Client: The target is bacterial oxaloacetate decarboxylase: MVKVSDGGDISQLTAATPSSAPVQVAAPAGTGTPVTAPLAGTIWKVIVSEGQTVAAGDVLLILETMKMETEIRAAQAGTVRGIAVKSGDAVAVGDTLLTLA

The starting antibody Fv, numbered sequentially along each chain, is: VH: QVHLVQSGSELKKPGASVKVSCKASGYTFTSRAIKWVRQAPGQGLEWMGWINPKTGKPAYAQGFTGRFVFSLDTSVDTAFLEISSLKTEDTGIYYCATTDQQNATSPYGFARPAHVWGRGTLVTVSS VL: QSVLTQPPSASGTPGQSVNISCSGSSSIIEDNIVYWYQQLPGTAPKLLIYRNNERPSGVPDRFSGSKSDTSASLAISGLRSEDEADYYCATTDFTRRRTLFGGGTKLTVL

This is the structural model for those sequences.
């Protein structure tokens, strides 16, 4: 797809991914990396919003385990999709919290 | 057993200064946030702010950014609240509090619930 | 002004149940953890409920918390005279990095 488009754009270093998220309900079309809970605990705060663009290292949400805060950070750049948790939710190891596309 | 021991009551005149102490014991002092809360007579709890005991950096709630100073002396595991230019409306009980979490010092100390409270220090400002 | 709104008073008789409400915007209530404190007369506040509905060790199970989009509630069942106290909800404002207290509710046991 070649759109030269105007050219340079703000997403130039991380824009290798497809330009759109899936919008249909029928077929999954997007790429996505699930972000999963590394520990059992309670979601303390979801920092990001649906559709937000993040860079590697950005804090996505804060999990509380054993009275300690654990920042869950993006492993790679992407767009936040499918936030499946809210503050106060209990999670188990491996539960999907959101997807980065 | 985590304890916070606050200094005794103070009777002051307007224009004076007061320094309230909050001595911690039973935990590693730099591992938990110290919060300050005011309660005027017959009134509710009013969050004044907090201090990160690892960095020594205070943060103040709106309305407490002028005459109120949080500080620490880590050599004696003590937090301080100093109030300058006292006014009669500063009369109240001043609490220090910390969390039950140990070995975690994060930028989120404002968000951790206060679990262990000092008994409070009554400051009375009267002409 | 309190961002969290509580009724200034509540009352009940021994043995009955009472609920104390705490209202705010969804960005404050729904999106954050809610805590409750009990302040007995002449004493420092005590953490009663944390993480919306969890009780610290030593808090009787007749105290319970719940939360919805714009409201949190403290329920006290089997009301006793020693429950006469002020009750405060609290939460956080992550954007402005501050703790919020409700205005408090004075519970009278008649």
């Amino acid at each position: 797809m070649v759109k030269v488009s105007d050219g340079g754009d703000i997403s130039q270093l991380t824009a290798a991914t497809p330009s759109s998220a899936p919008v249909q309900v029928a077929a999954p079309a997007g790429t996505g990396t699930p972000v999963t809970a590394p520990l059992a605990g309670t979601i303390w705060k979801v920092i990001v919003s649906e559709g937000q663009t993040v860079a590697a290292g950005d804090v996505l949400l804060i999990l509380e385990t054993m009275k300690m805060e654990t920042e869950i950070r993006a492993a790679q750049a992407g767009t936040v999709r499918g936030i499946a948790v809210k503050s106060g939710d209990a999670v188990a190891v491996g539960d999907t919290l959101l997807t980065l596309a | 057993q985590v304890h916070l021991v606050q200094s005794g009551s103070e009777l002051k005149k307007p224009g004076a200064s007061v320094k309230v102490s909050c001595k911690a014991s039973g935990y590693t002092f730099t591992s938990r946030a110290i919060k300050w809360v005011r309660q005027a007579p017959g009134q509710g709890l009013e969050w004044m702010g907090w201090i990160n005991p690892k960095t020594g950096k205070p943060a103040y709630a709106q309305g407490f950014t002028g005459r109120f100073v949080f500080s620490l002396d880590t050599s004696v595991d003590t937090a301080f609240l100093e109030i300058s230019s006292l006014k009669t409306e500063d009369t109240g009980i001043y609490y220090c509090a910390t969390t039950d979490q140990q070995n975690a010092t994060s930028p989120y100390g404002f968000a951790r619930p206060a679990h262990v409270w000092g008994r409070g220090t009554l400051v009375t400002v009267s002409s | 002004q309190s961002v969290l709104t509580q009724p200034p008073s509540a009352s009940g008789t021994p043995g009955q149940s009472v609920n104390i409400s705490c209202s705010g915007s969804s960005s404050i209530i729904e999106d954050n953890i809610v805590y409750w404190y009990q302040q007995l007369p002449g004493t420092a506040p005590k953490l009663l409920i944390y993480r919306n509905n969890e009780r610290p060790s030593g808090v009787p199970d007749r105290f319970s918390g719940s939360k919805s989009d714009t409201s949190a509630s403290l329920a006290i069942s089997g009301l006793r005279s020693e429950d006469e106290a002020d009750y405060y909800c609290a939460t956080t404002d992550f954007t402005r990095r501050r703790t919020l207290f409700g205005g408090g509710t004075k519970l009278t046991v008649l």

Consultant: Every structure and outcome here comes from computational prediction rather than laboratory measurement.

Client: Would the variant with VH Y108D/VL N32Q bind more weakly than the starting design, or more strongly?

Consultant: Far more weakly, by prediction. VH Tyr108 lies against target Ile62 and hydrogen-bonds to target Glu71, while VL Asn32 hydrogen-bonds to target Lys45. The variant cannot be placed reliably. Aspartate may be repelled by that glutamate, but either swap could be responsible.

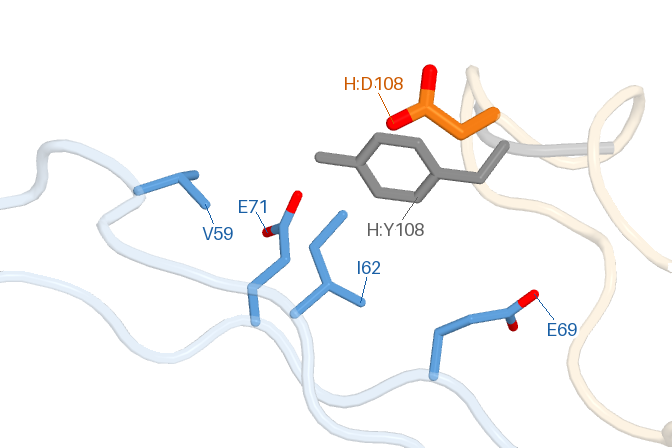
VH Y108D overlaid on the earlier pose near target Ile62 and Glu71, with the old side chain gray, the new orange and target residues blue. Dashes in these pictures mark polar contacts in a single prediction; the text counts only contacts that most of the models share.

Client: Does VH R112G/VL I33D reduce binding?

Consultant: Yes, predicted binding falls sharply. VH Arg112 forms salt bridges with target Glu64 and Glu69, and both it and VL Ile33 rest on target Trp44. No dependable pose emerges, but glycine cannot make those bridges, and aspartate probably suits an aromatic neighbour poorly.

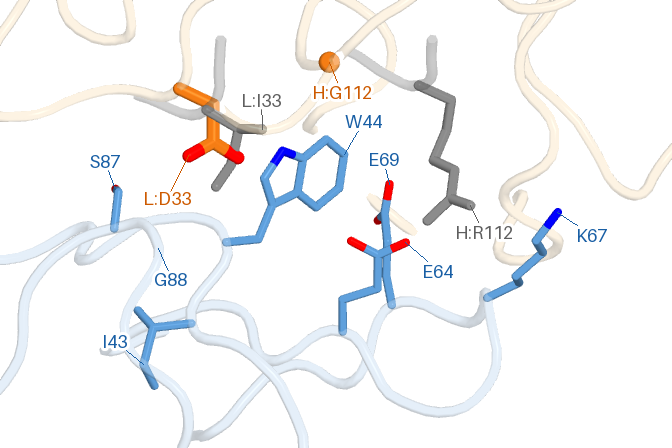
VH R112G/VL I33D with target Trp44, Glu64, Glu69 and Ser87.

Client: With VH S106N/VL D31Y/VL I33F, how would the binder fare against the parent, the best design so far?

Consultant: Worse, the prediction says. In the parent, VH Ser106 grazes target Glu69, VL Asp31 makes backbone hydrogen bonds with target Lys45 and Ser87, and VL Ile33 meets target Trp44 and Ser87. Two new rings might crowd CDR-L1, though the variant's placement is too uncertain to tell.

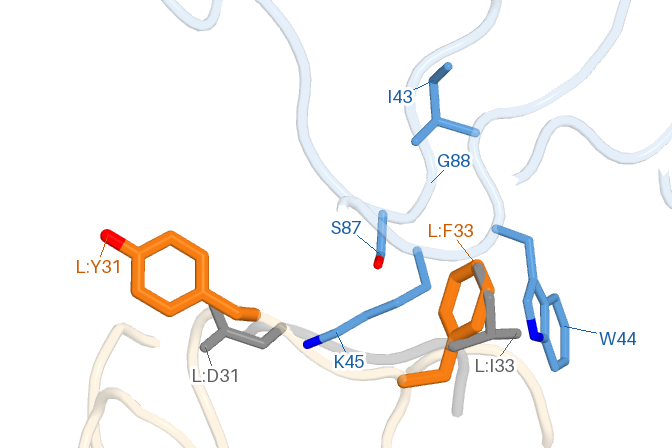
VL D31Y/I33F with target Trp44, Lys45 and Ser87.

Client: Characterise the effect of VL F94L.

Consultant: Unfavourable: modelled binding suffers. VL Phe94, in CDR-L3, lies against target Lys45. The leucine variant has no trustworthy pose, but a broad ring may cover the lysine's hydrocarbon stem better than a smaller, branched side chain.

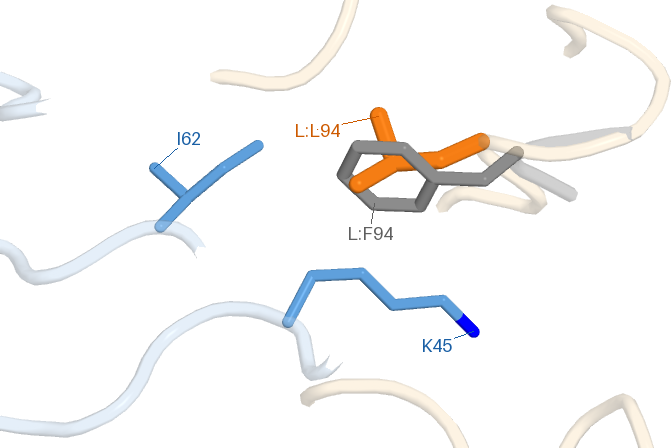
VL F94L overlaid on the earlier pose, with target Lys45 and Ile62.

Client: Which binds more tightly, VH Q101S/A111M or the parent?

Consultant: The variant, by prediction, so it becomes the parent. VH Gln101 touches target Met68 and hydrogen-bonds to target Glu69, whereas serine only skims the surface. VH Met111 keeps alanine's contact with target Trp44 and offers more nonpolar surface. Elsewhere, VH Tyr108, VH Arg112 and VL Ile33 gain packing against target Glu69, Lys67 and Gly88, respectively. The loops may settle more snugly, though neither swap can be credited alone.

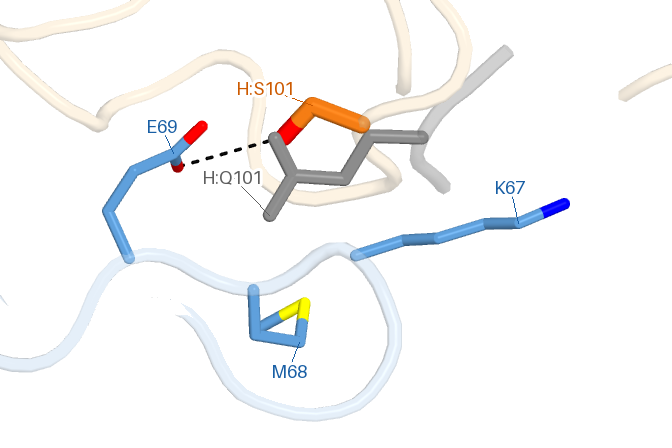
VH Q101S with target Lys67, Met68 and Glu69.

Client: Would you call VH Y108H/VL I33T/VL F94Y a stronger or weaker binder?

Consultant: Much weaker, as modelled. VH His108 keeps the hydrogen bond to target Glu71 but loses packing on target Glu69. VL Thr33 meets target Ser87 instead of Trp44 and Gly88, while VL Tyr94 retains contact with target Lys45 and Ile47. VH Ser106 also loses its hydrogen bond to target Glu69. Uncovering the tryptophan is one plausible cost.

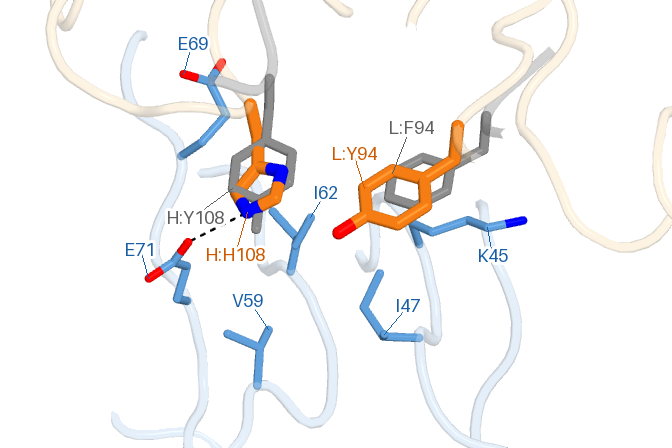
VH Y108H/VL F94Y with target Lys45, Ile47, Ile62 and Glu71.

Client: Would VL I33W/F94Q bind more weakly than the parent, or more strongly?

Consultant: Far more weakly is the expectation. VL Ile33 sits against target Trp44 and Gly88, and VL Phe94 against target Lys45 and Ile47. Without a credible variant pose, I can only suggest that tryptophan is too bulky or glutamine too polar.

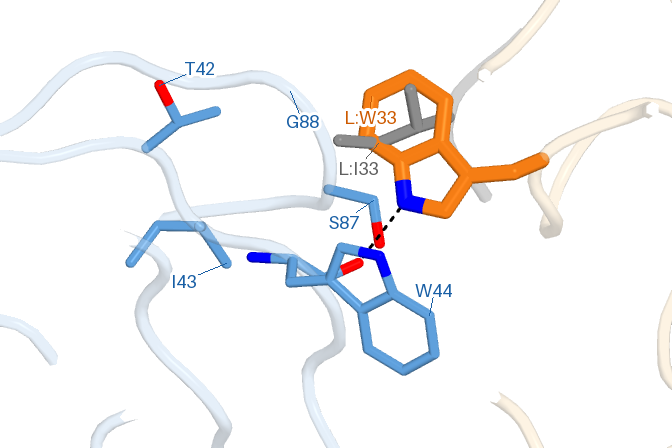
VL I33W with target Trp44, Ser87 and Gly88.

Client: Does VH S101Y/VL E54L reduce binding?

Consultant: Yes, computed binding drops. Unlike serine, VH Tyr101 presses against target Trp44, Glu64 and Lys67, hydrogen-bonding to the glutamate. However, VH Arg112 loses its packing on target Lys67, so the ring may compete for space. VL position 54 has no stable target contact either way, although an indirect effect remains possible.

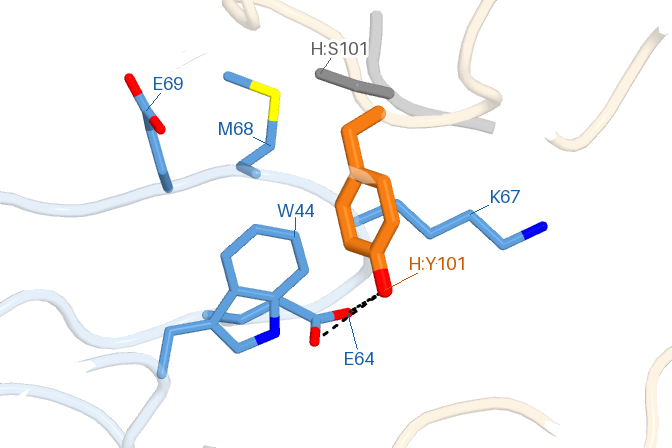
VH S101Y with target Trp44, Glu64 and Lys67.

Client: Were the binder to carry VL R51M, how would it fare?

Consultant: On par in the prediction, so the parent stays. VL Arg51, in CDR-L2, touches target Thr42 and forms a salt bridge with target Glu64. Methionine instead leans on target Trp44 and Glu64, while VL Ile33 leaves target Gly88. The new packing may offset the lost charge pair.

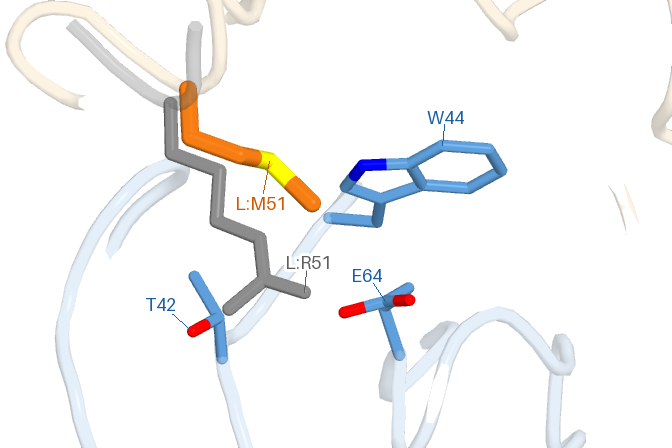
VL R51M with target Thr42, Trp44 and Glu64.

Client: What is the effect of VL F94E?

Consultant: Strongly unfavourable for predicted binding. The ring against target Lys45 and Ile47 is gone, and no convincing pose remains. Glutamate could in principle pair with lysine, but this result and the leucine one suggest the patch prefers a broad nonpolar face.

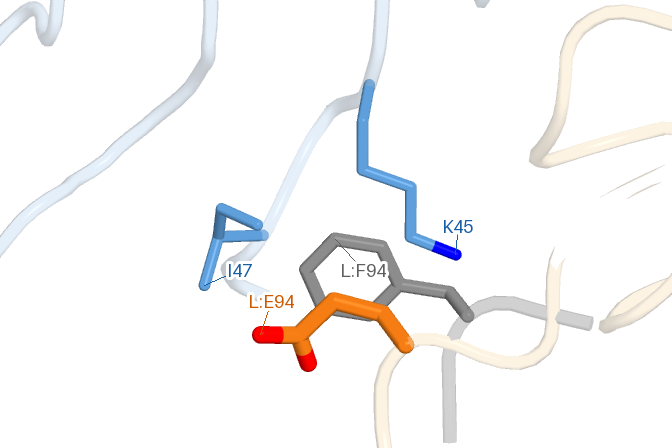
VL F94E with target Lys45 and Ile47.

Client: Compare VH D100T/VL E54I with the parent: which binds more tightly?

Consultant: The parent, by a wide computed margin. VH Asp100 lies against target Lys67, which threonine hardly reaches, and VH Arg112 loses its packing there too. VH Met111 and Pro113 gain contacts with target Lys45 and Trp44, respectively. Losing negative charge near target Lys67 may hurt, but the VL swap also removes a charge, despite making no lasting target contact.

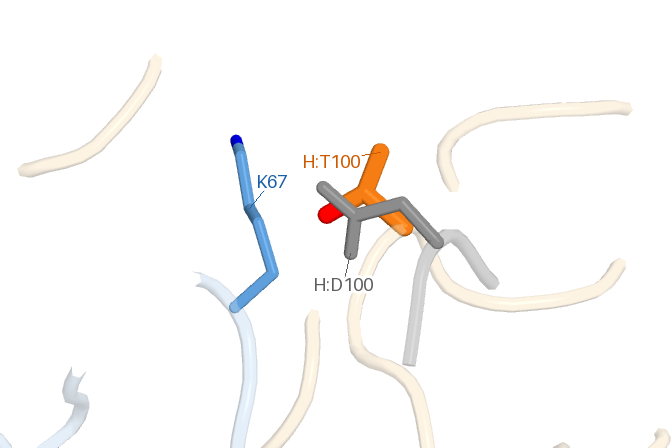
VH D100T with target Lys67.

Client: If VL R51Y were made, would the binder be stronger or weaker?

Consultant: Neither; it is predicted to be comparable, and the parent stays. Tyrosine keeps the contact with target Thr42, adds packing on target Trp44, and hydrogen-bonds to target Trp44 and Glu64. As with methionine, the salt bridge appears replaceable.

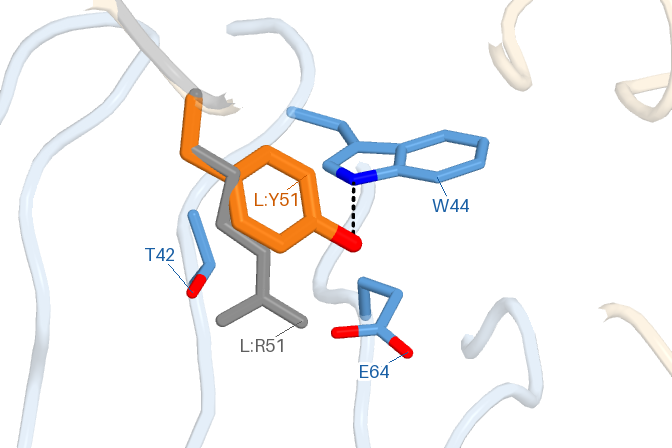
VL R51Y with target Thr42, Trp44 and Glu64, the parent overlaid on the new pose.

Client: Would VL I33L bind more weakly or more strongly?

Consultant: More strongly, by prediction, and it becomes the parent. Leucine stays on target Trp44 and touches target Ser87 rather than Gly88. Size and nonpolar character are unchanged, so moving the branch farther from the backbone probably improves the fit.

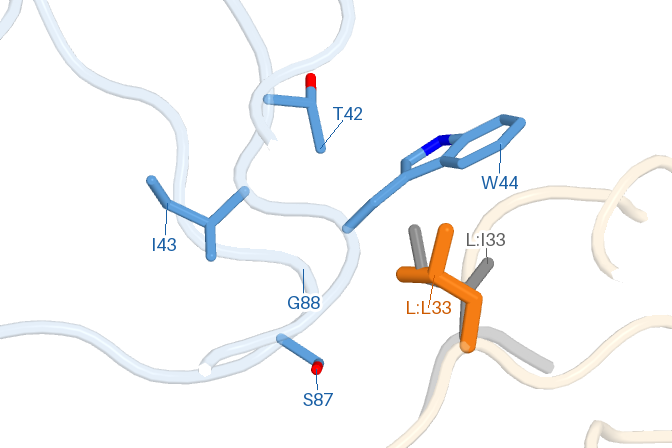
VL I33L with target Trp44, Ser87 and Gly88.

Client: Does VL N32L reduce binding?

Consultant: Yes, greatly, in the model. A hydrogen bond to target Lys45 gives way to simple packing. In CDR-H3, VH Asp100 and Ser101 lose contacts with target Lys67, and VH Asn103 with target Met68. The small, polar asparagine may help seat the wider interface.

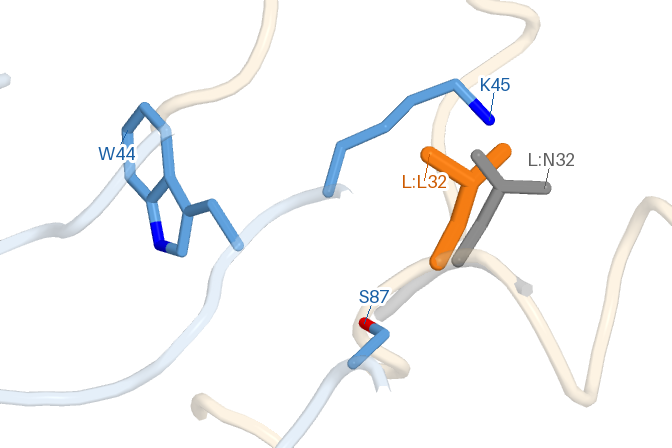
VL N32L with target Trp44, Lys45 and Ser87.

Client: How would a binder carrying VH Y108R/VL L33F fare?

Consultant: It is expected to do far worse than the parent. VH Arg108 forms a salt bridge with target Glu71 but lacks tyrosine's packing on target Glu69. VL Phe33 adds target Gly88 to leucine's contacts. The binder shifts, and VH Asp100 and Arg112 lose packing on target Lys67. That movement may cost more than the local gains repay.

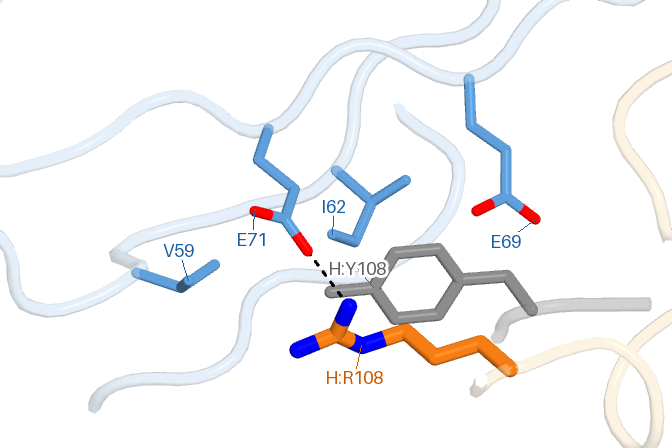
VH Y108R with target Ile62, Glu69 and Glu71.

Client: Characterise the effect of VH M111Y/VH R112K/VL N32Q.

Consultant: Very unfavourable for modelled binding. VH Tyr111 only brushes target Trp44, where methionine makes firm contact. VH Lys112 keeps both salt bridges but loses arginine's packing and backbone hydrogen bond at target Lys67. VL Gln32 touches target Lys45 without hydrogen-bonding, and VH Asp100 ends up near the like-charged target Glu64. Any of these could contribute.

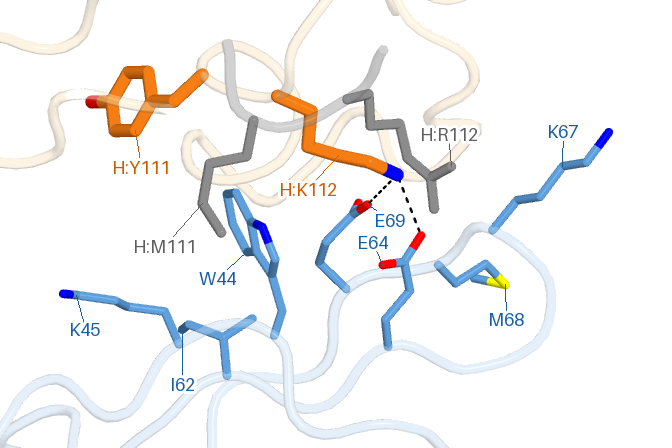
VH M111Y/R112K with target Trp44, Glu64, Lys67 and Glu69.

Client: Which binds more tightly, VH Y108H/VH M111A/VL L33M or the parent?

Consultant: The parent, by a large predicted margin. VH His108 retains target Ile62 but loses target Glu69 and Glu71, and VH Ala111 scarcely reaches target Trp44. VL Met33 stays on that tryptophan, trading target Ser87 for Gly88. Other binder residues close in on the ring, apparently without making up for the smaller CDR-H3 side chains.

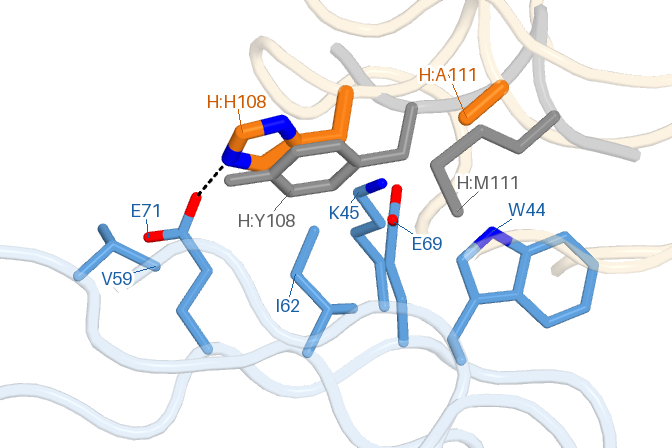
VH Y108H/M111A with target Trp44, Ile62, Glu69 and Glu71.

Client: Would VH S101Q/VL R51Y/VL N52H give a stronger or weaker binder?

Consultant: Stronger, as computed, and these swaps are kept. VL Tyr51 again replaces the salt bridge with packing on target Trp44 and hydrogen bonds to target Trp44 and Glu64. VL His52 settles against target Gly88, which asparagine only grazes. The restored VH Gln101 just brushes target Glu64, giving up serine's bond to the backbone of target Lys67. Elsewhere, VH Tyr108 reaches target Trp44 and VL Glu30 gains a salt bridge with target Lys86.

VL R51Y alone is neutral in an earlier parent, so the gain may need the combination. VL Asn32 also loses its hydrogen bond to target Lys45, so that bond alone is unlikely to explain the cost of VL N32L.

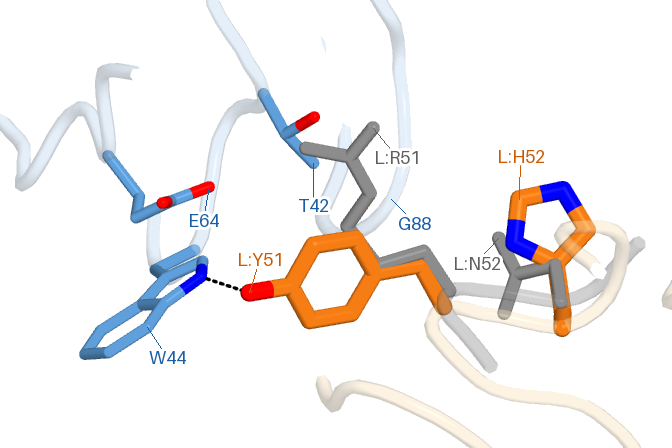
VL R51Y/N52H with target Thr42, Trp44, Glu64 and Gly88, the parent overlaid on the new pose.

Client: Which design is best overall?

Consultant: That one, which differs from the start by VH A111M and VL I33L/R51Y/N52H. It is predicted to bind far better than the start, with moderate confidence in the modelled interface. Its sequence is: VH: QVHLVQSGSELKKPGASVKVSCKASGYTFTSRAIKWVRQAPGQGLEWMGWINPKTGKPAYAQGFTGRFVFSLDTSVDTAFLEISSLKTEDTGIYYCATTDQQNATSPYGFMRPAHVWGRGTLVTVSS VL: QSVLTQPPSASGTPGQSVNISCSGSSSIIEDNLVYWYQQLPGTAPKLLIYYHNERPSGVPDRFSGSKSDTSASLAISGLRSEDEADYYCATTDFTRRRTLFGGGTKLTVL

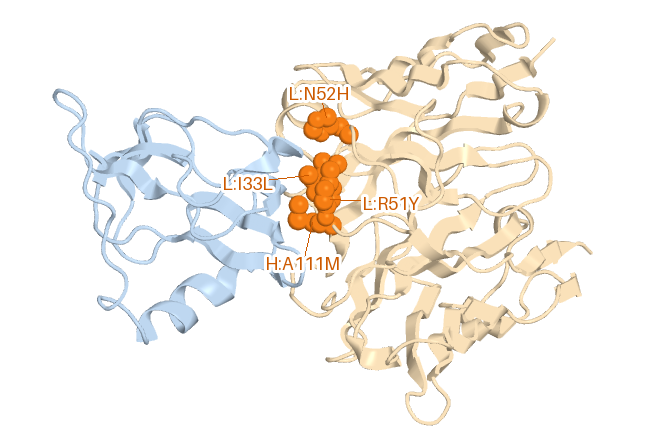
The final complex, with the target pale blue, the binder pale orange and side chains that differ from the start as orange spheres.

Client: What does this target want from a binder?

Consultant: The predictions favour surrounding target Trp44 with aliphatic side chains, leucine at VL 33 and methionine at VH 111, alongside VH Tyr108, VH Arg112 and VL Tyr51. They favour keeping VH Arg112 paired with target Glu64 and Glu69, and VH Tyr108 covering target Ile62 while hydrogen-bonding to target Glu71, although the evidence for these VH positions comes from combined swaps. VL Glu30 and Asp31 supply polar contacts to the target loop at Lys86 and Ser87.

Single swaps support leucine at VL 33, the small polar asparagine at VL 32, and phenylalanine at VL 94 over target Lys45 and Ile47. VL 51 is more tolerant, accepting arginine, methionine or tyrosine. The predictions disfavour leucine at VL 32 and leucine or glutamate at VL 94. Less certainly, they argue against polar or aromatic residues at VL 33 and against replacing VH Asp100, Tyr108 or Arg112.